# Mutating a minibinder against a death-on-curing family toxin

The target was a bacterial death-on-curing family toxin from a type II toxin-antitoxin system.

Target sequence: MKEPRWVPDQAVIAIHDELIAEHEGDSGLRDPGLLAASLARPKNVFTYTDNATLCDLAAAYAFGLAKNHAFVDGNKRIALAVIDVFLPSTARRLTPNSWNRC

Starting binder: MAAIARFFERFPLEVDSPEDIAKFFEKNGEDIEKALKKFKKAPGHKSGRGKRIYEMIEETLKKLKKAKKDKKEYIETFQTFVILARILAQ

Predicted starting complex, target first:
């Protein structure tokens, strides 16, 4: 597959700040290195997996962000928001829950 | 408000050069400014989310002007602007 457009680190931080403001919690970035590693995960899957799909890359985003806990709070929320931004709108238009296609 | 949402949803994430970004703002800059002003003035706009995202968009546009000297940062800052604009449109 062609290399997709990755979600910029700036955007991830901005989205997380908004999510914390809406849902209360600590907006702190506990470990910048873990964030960098989490955002590198899908890029590594793309580079080293010959048959990676957009769904595989989205799963890599979600796994890294939800499991590495780079933020103090909101790690699961940012994981969902990032895959929503990453996946093309056509994958989302079927229904709000059509993310099951991935 | 629906027209504003459709306008923001059309913004491109797939840009490869600062020249494409400059052309985008040359073509759309006046309409972007008008849309943001309408959003800021909307009666009954009480969502803290909408206001926070609007302020992030303004900050990102300011940062974009400063980033013109670094191609990678300029492109990534533009992509951040587009992502925030699309979120605002939701």
């Amino acid at each position: 597959m062609k290399e997709p457009r990755w979600v910029p680190d700036q955007a991830v931080i901005a989205i997380h700040d908004e999510l914390i403001a809406e849902h209360e919690g600590d907006s702190g970035l506990r470990d910048p290195g873990l964030l960098a590693a989490s955002l590198a995960r899908p890029k590594n899957v793309f580079t080293y997996t010959d048959n990676a799909t957009l769904c595989d890359l989205a799963a890599a985003y979600a796994f890294g962000l939800a499991k590495n806990h780079a933020f103090v709070d909101g790690n699961k929320r940012i994981a969902l928001a990032v895959i929503d931004v990453f996946l093309p709108s056509t994958a989302r238009r079927l229904t709000p829950n059509s993310w099951n296609r991935c | 408000m629906a027209a504003i949402a459709r306008f923001f949803e059309r913004f491109p994430l797939e840009v490869d050069s600062p020249e494409d970004i400059a052309k985008f703002f040359e073509k759309n800059g006046e309409d972007i400014e008008k849309a943001l002003k309408k959003f800021k003035k909307a009666p009954g706009h009480k969502s803290g989310r909408g206001k926070r995202i609007y302020e992030m968009i303004e900050e990102t546009l300011k940062k974009l002007k400063k980033a013109k000297k670094d191609k990678k940062e300029y492109i990534e800052t533009f992509q951040t602007f587009v992502i925030l604009a699309r979120i605002l449109a939701q």

All structures and binding outcomes described here were computed by a model, and none was measured.

## M56H

M56H, in binder helix 4, was predicted to be strongly advantageous and became the running best. The methionine had rested against target A14, D17 and E18, whereas the histidine stayed on A14 and hydrogen-bonded to D17. Nearby, binder G50 and R52 gained backbone hydrogen bonds to target E18, and R52 moved onto target D17, giving up its E18 salt bridge and its contact with A21. Binder E14 also eased off target R5. A ring that can both pack and donate a hydrogen bond probably suited this acidic patch better than methionine.

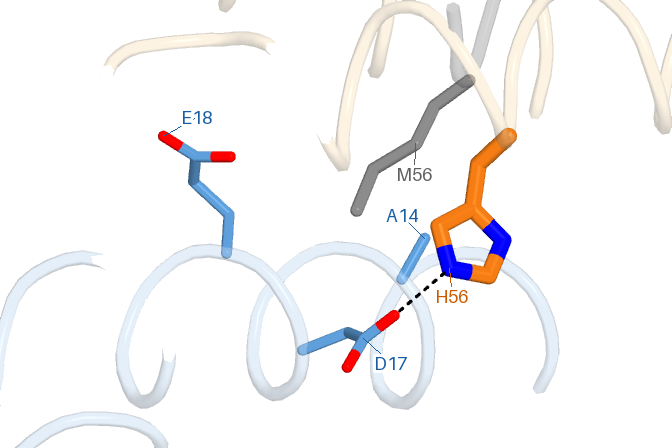
M56H with target A14, D17 and E18, showing the old side chain in gray, the new one in orange and target residues in blue. Dashes in these pictures mark polar contacts in a single prediction; the text goes by what most predictions agree on, which may be fewer bonds.

## G48E

G48E, in the loop before binder helix 4, came out behind the running best in the prediction. The glycine had only grazed target E18, and the glutamate reached target A21. Binder R49 gained packing and a salt bridge with E18, but G50 and R52 lost their backbone bonds to it, and R52 left target D17. Those lost contacts seem to have been worth more than the new ones.

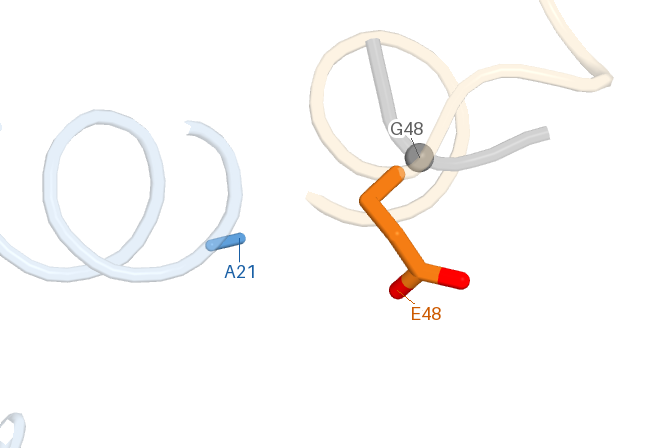
Binder G48E beside target A21.

## E14Y

The binder loop mutation E14Y was predicted to be tolerated, with no advantage, and was not kept. Tyrosine lay against target R5, which the glutamate had only brushed, but the closer contact brought no evident benefit.

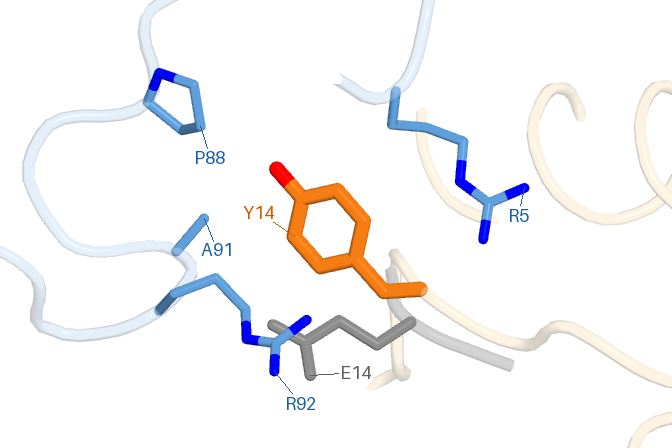
Binder E14Y with target R5, P88, A91 and R92.

## D16E

D16E left the binder about as likely to bind, by the model, and the running best stood. This loop aspartate had been at the fringe of target R5, while the longer glutamate formed a salt bridge with target K2. An ion pair so near the end of the chain may have been too exposed to add much.

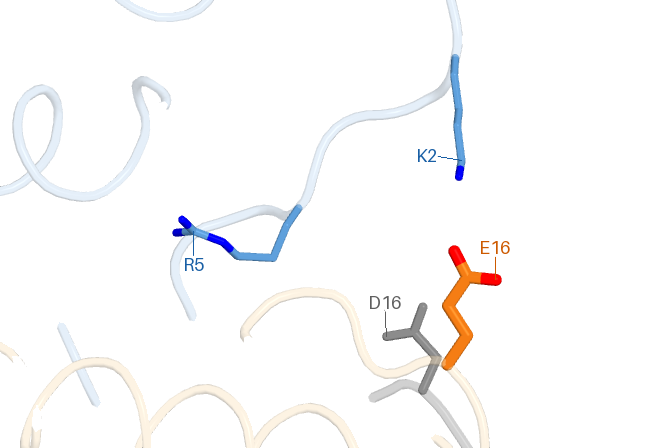
Binder D16E with target K2 and R5.

## L13E

L13E came out level in the prediction and was set aside. Leucine and glutamate both made a backbone hydrogen bond from this binder loop to target R5, which suggested that the side chain mattered little.

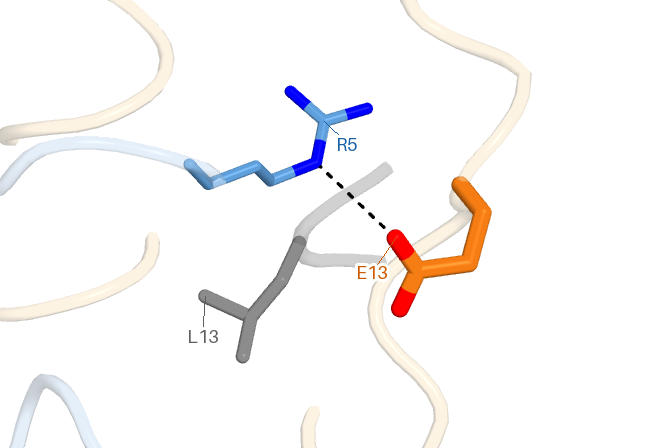
L13E near target R5, with the old binder superimposed on the new pose.

## I83S

I83S, in binder helix 5, was predicted to be severely damaging. Isoleucine had packed against target A11 and V85, whereas serine only skimmed those two, V7 and P8. A small polar side chain presumably left this hydrophobic patch poorly covered. Binder R52 gained a salt bridge to target D17 and contact with A21, and binder Q79 settled on target P8, without making up the loss.

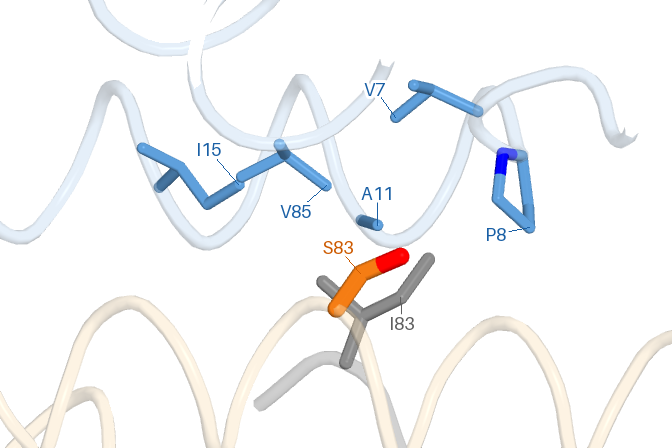
Binder I83S among target V7, P8, A11, I15 and V85.

## Q79E

By the model, Q79E in binder helix 5 was neutral, so it was not carried forward. The glutamine's packing against target R5 became a salt bridge, and binder E14 also closed on R5. As with D16E, a new charge pair near the target's N-terminus made no real difference.

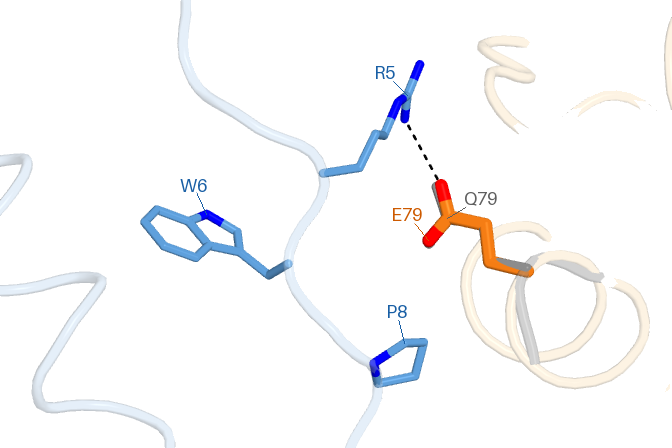
Binder Q79E with target R5, W6 and P8.

## T77Q

The T77Q mutant was far less likely to bind, by the model. The threonine, in binder helix 5, had made only light contact with target Q10, and with glutamine the binder could not be placed reliably. The longer side chain may not have fitted, but so slight a contact did not explain so large a loss.

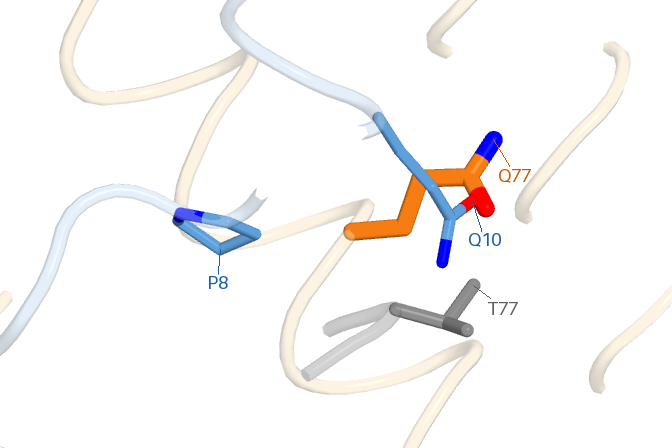
T77Q near target P8 and Q10, with the mutant superimposed on the earlier design's pose.

## L84F

L84F, also in binder helix 5, fell behind in the prediction. Phenylalanine kept the leucine's contact with target A14 and added I15. However, binder G50 and R52 lost their backbone bonds to target E18, which instead formed salt bridges with binder R49 and R52, and R52 shifted from target D17 to A21. The bulkier ring may have disturbed the fit around E18.

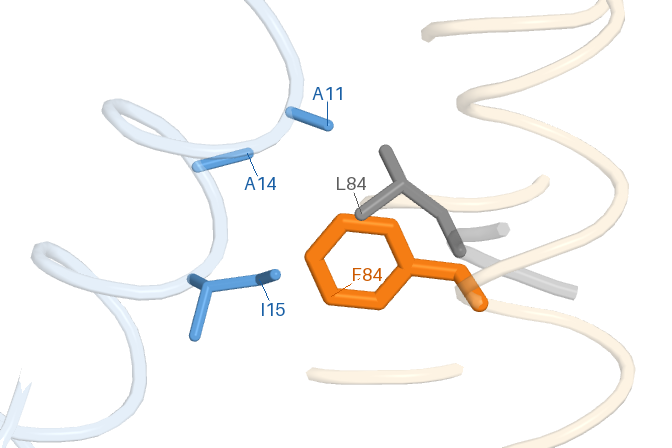
Binder L84F with target A11, A14 and I15.

## L13F

L13F was predicted to be tolerated but did not displace the running best. Phenylalanine packed against target R5, where leucine had made a backbone hydrogen bond. Aliphatic, acidic and aromatic residues had now fared alike at this binder loop position.

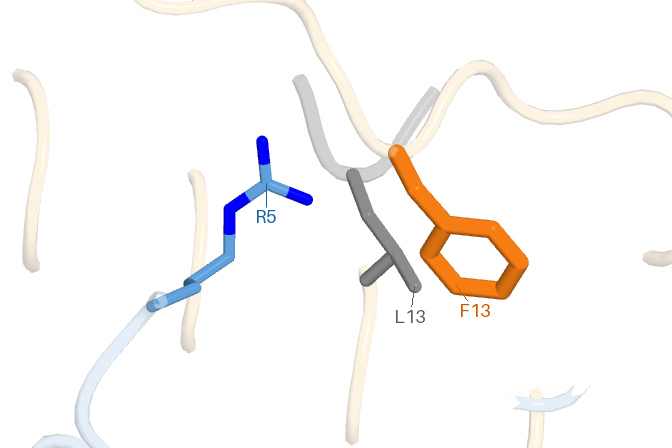
Binder L13F beside target R5.

## H56E

H56E, in binder helix 4, came out far behind in the prediction. Glutamate still touched target A14, but the hydrogen bond to target D17 disappeared, as did the backbone bonds from binder G50 and R52 to target E18. The likely cause was a negative charge replacing a donor beside two carboxylates. This fitted the earlier gain over methionine, whose side chain could not donate to D17 either.

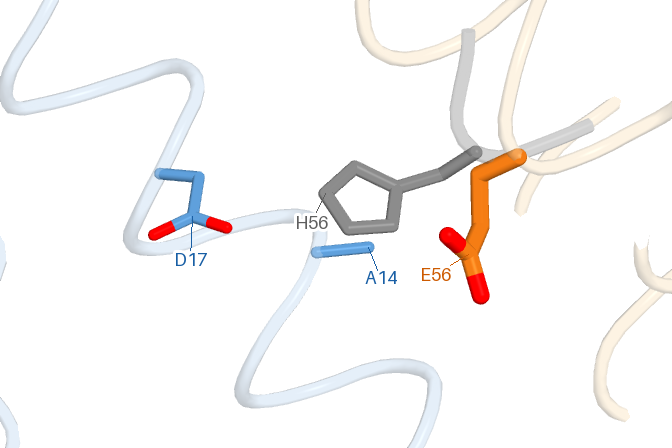
Binder H56E with target A14 and D17.

## G44E

G44E, in binder helix 3, was predicted to be advantageous, making G44E/M56H the running best. Neither glycine nor glutamate held a consistent contact with the target, so the contacts did not account for the gain. Glutamate favors helices more than glycine does and may have steadied the binder's own fold.

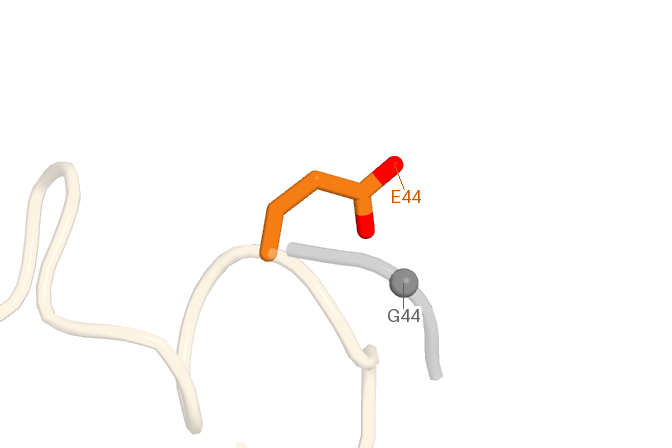
G44E with the old binder superimposed on the new pose and no target residue near enough to draw.

## I83D

With I83D, the binder was much less likely to bind than the new running best, by the model. Isoleucine had joined helix 5 to target A11 and V85, and the aspartate mutant gave no trustworthy pose. Burying a carboxylate against these nonpolar residues would probably have been costly.

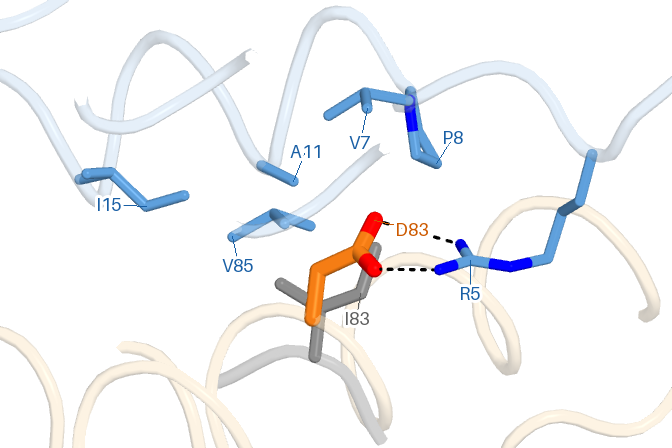
Binder I83D with target R5, V7, P8, A11, I15 and V85.

## G50W

G50W, in the loop before binder helix 4, was predicted to be damaging. The glycine's backbone bond to target E18 vanished, and tryptophan found no lasting contact. Binder R52 and I53 lost their backbone bonds to E18 too, and R52 stopped packing against it. Binder R49 took up packing and a salt bridge there, and R52 paired with target D17, but these did not compensate. Glycine plausibly allowed the backbone to close around E18.

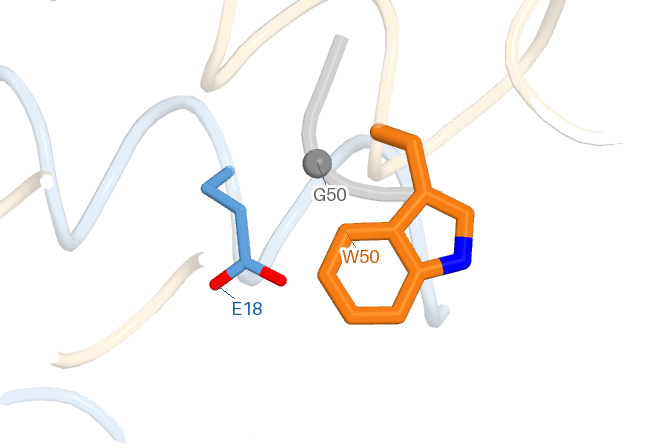
Binder G50W beside target E18.

## I83K

I83K finished far behind the running best in the prediction. Where isoleucine had seated binder helix 5 on target A11 and V85, lysine left the model without a dependable arrangement of the complex. Since serine and both charges fared badly, the common cause appeared to be lost hydrophobic packing.

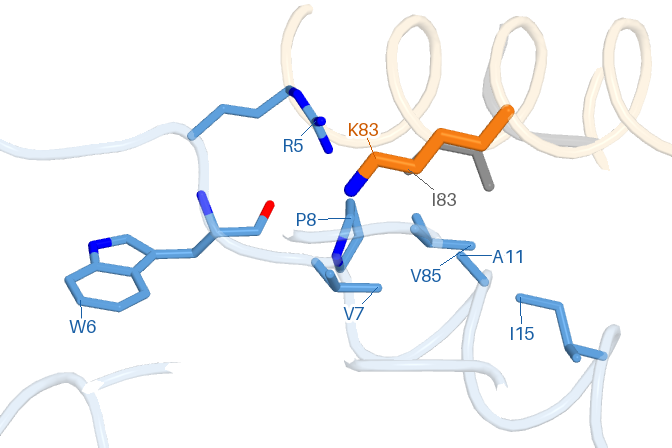
I83K near target R5, W6, V7, P8, A11, I15 and V85, with the mutant superimposed on the earlier design's pose.

## Q79N

Q79N made the binder less likely to bind, by the model, and was dropped. In the running best, this helix 5 glutamine only brushed target R5, W6 and P8, while asparagine packed against R5. Binder L13 gained a backbone bond to R5 and binder E14 a salt bridge to target K2, but binder I53 lost its backbone bond to target E18. That trade may have been unfavorable, though the contacts did not show how a shorter side chain caused it.

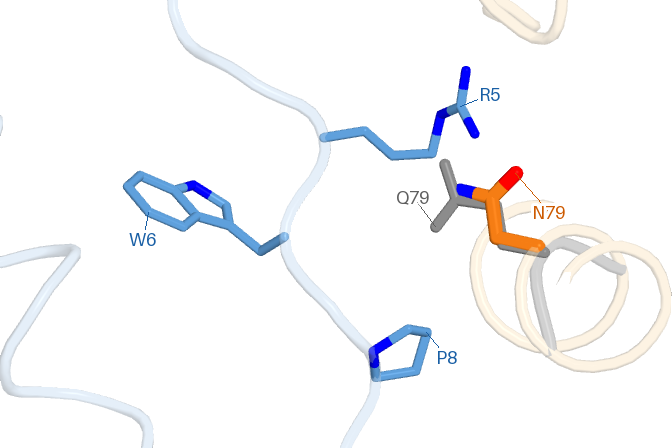
Binder Q79N with target R5, W6 and P8.

## G44E/M56H and the target's preferences

The best design overall was G44E/M56H, which came out far ahead of the start in the prediction and had a confidently modelled interface.

Final binder: MAAIARFFERFPLEVDSPEDIAKFFEKNGEDIEKALKKFKKAPEHKSGRGKRIYEHIEETLKKLKKAKKDKKEYIETFQTFVILARILAQ

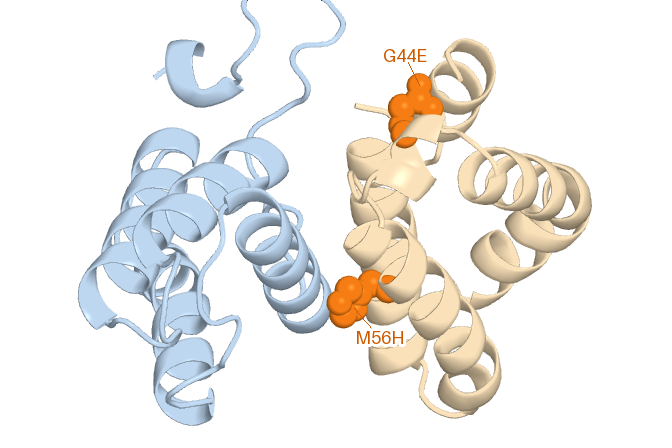
The final complex, with the target in pale blue, the binder in pale orange and the G44E and M56H side chains as orange spheres.

At the target's acidic D17 and E18, the predictions favored well-placed hydrogen bonds. Binder H56 bonded to D17 while packing on target A14, and the backbone at binder G50, R52 and I53 held E18. Every mutant seen to lose one of those backbone bonds fell behind, even when it gained salt bridges. The predictions thus favored histidine at binder position 56 over methionine or glutamate, and keeping the glycines at 48 and 50.

Along binder helix 5, the predictions favored nonpolar side chains of the right size: I83 on target A11 and V85, and leucine rather than phenylalanine at 84 on target A14. Threonine, which hydrogen-bonded to target Q10 in the final model, was much preferred to glutamine at binder position 77. Binder K63 bonded to target Q10, T80 covered target Q10 and A11, and I87 lay on target I15, though these three binder positions were never varied.

Away from the interface, glutamate was favored over glycine at binder position 44, while extra contacts with target K2 and R5 brought no predicted gain. The changes to avoid, by the model, were polar or charged residues at binder position 83, an acid at 56, lengthening 77 to glutamine, shortening 79 to asparagine, and added bulk that loosened the backbone's hold on target E18.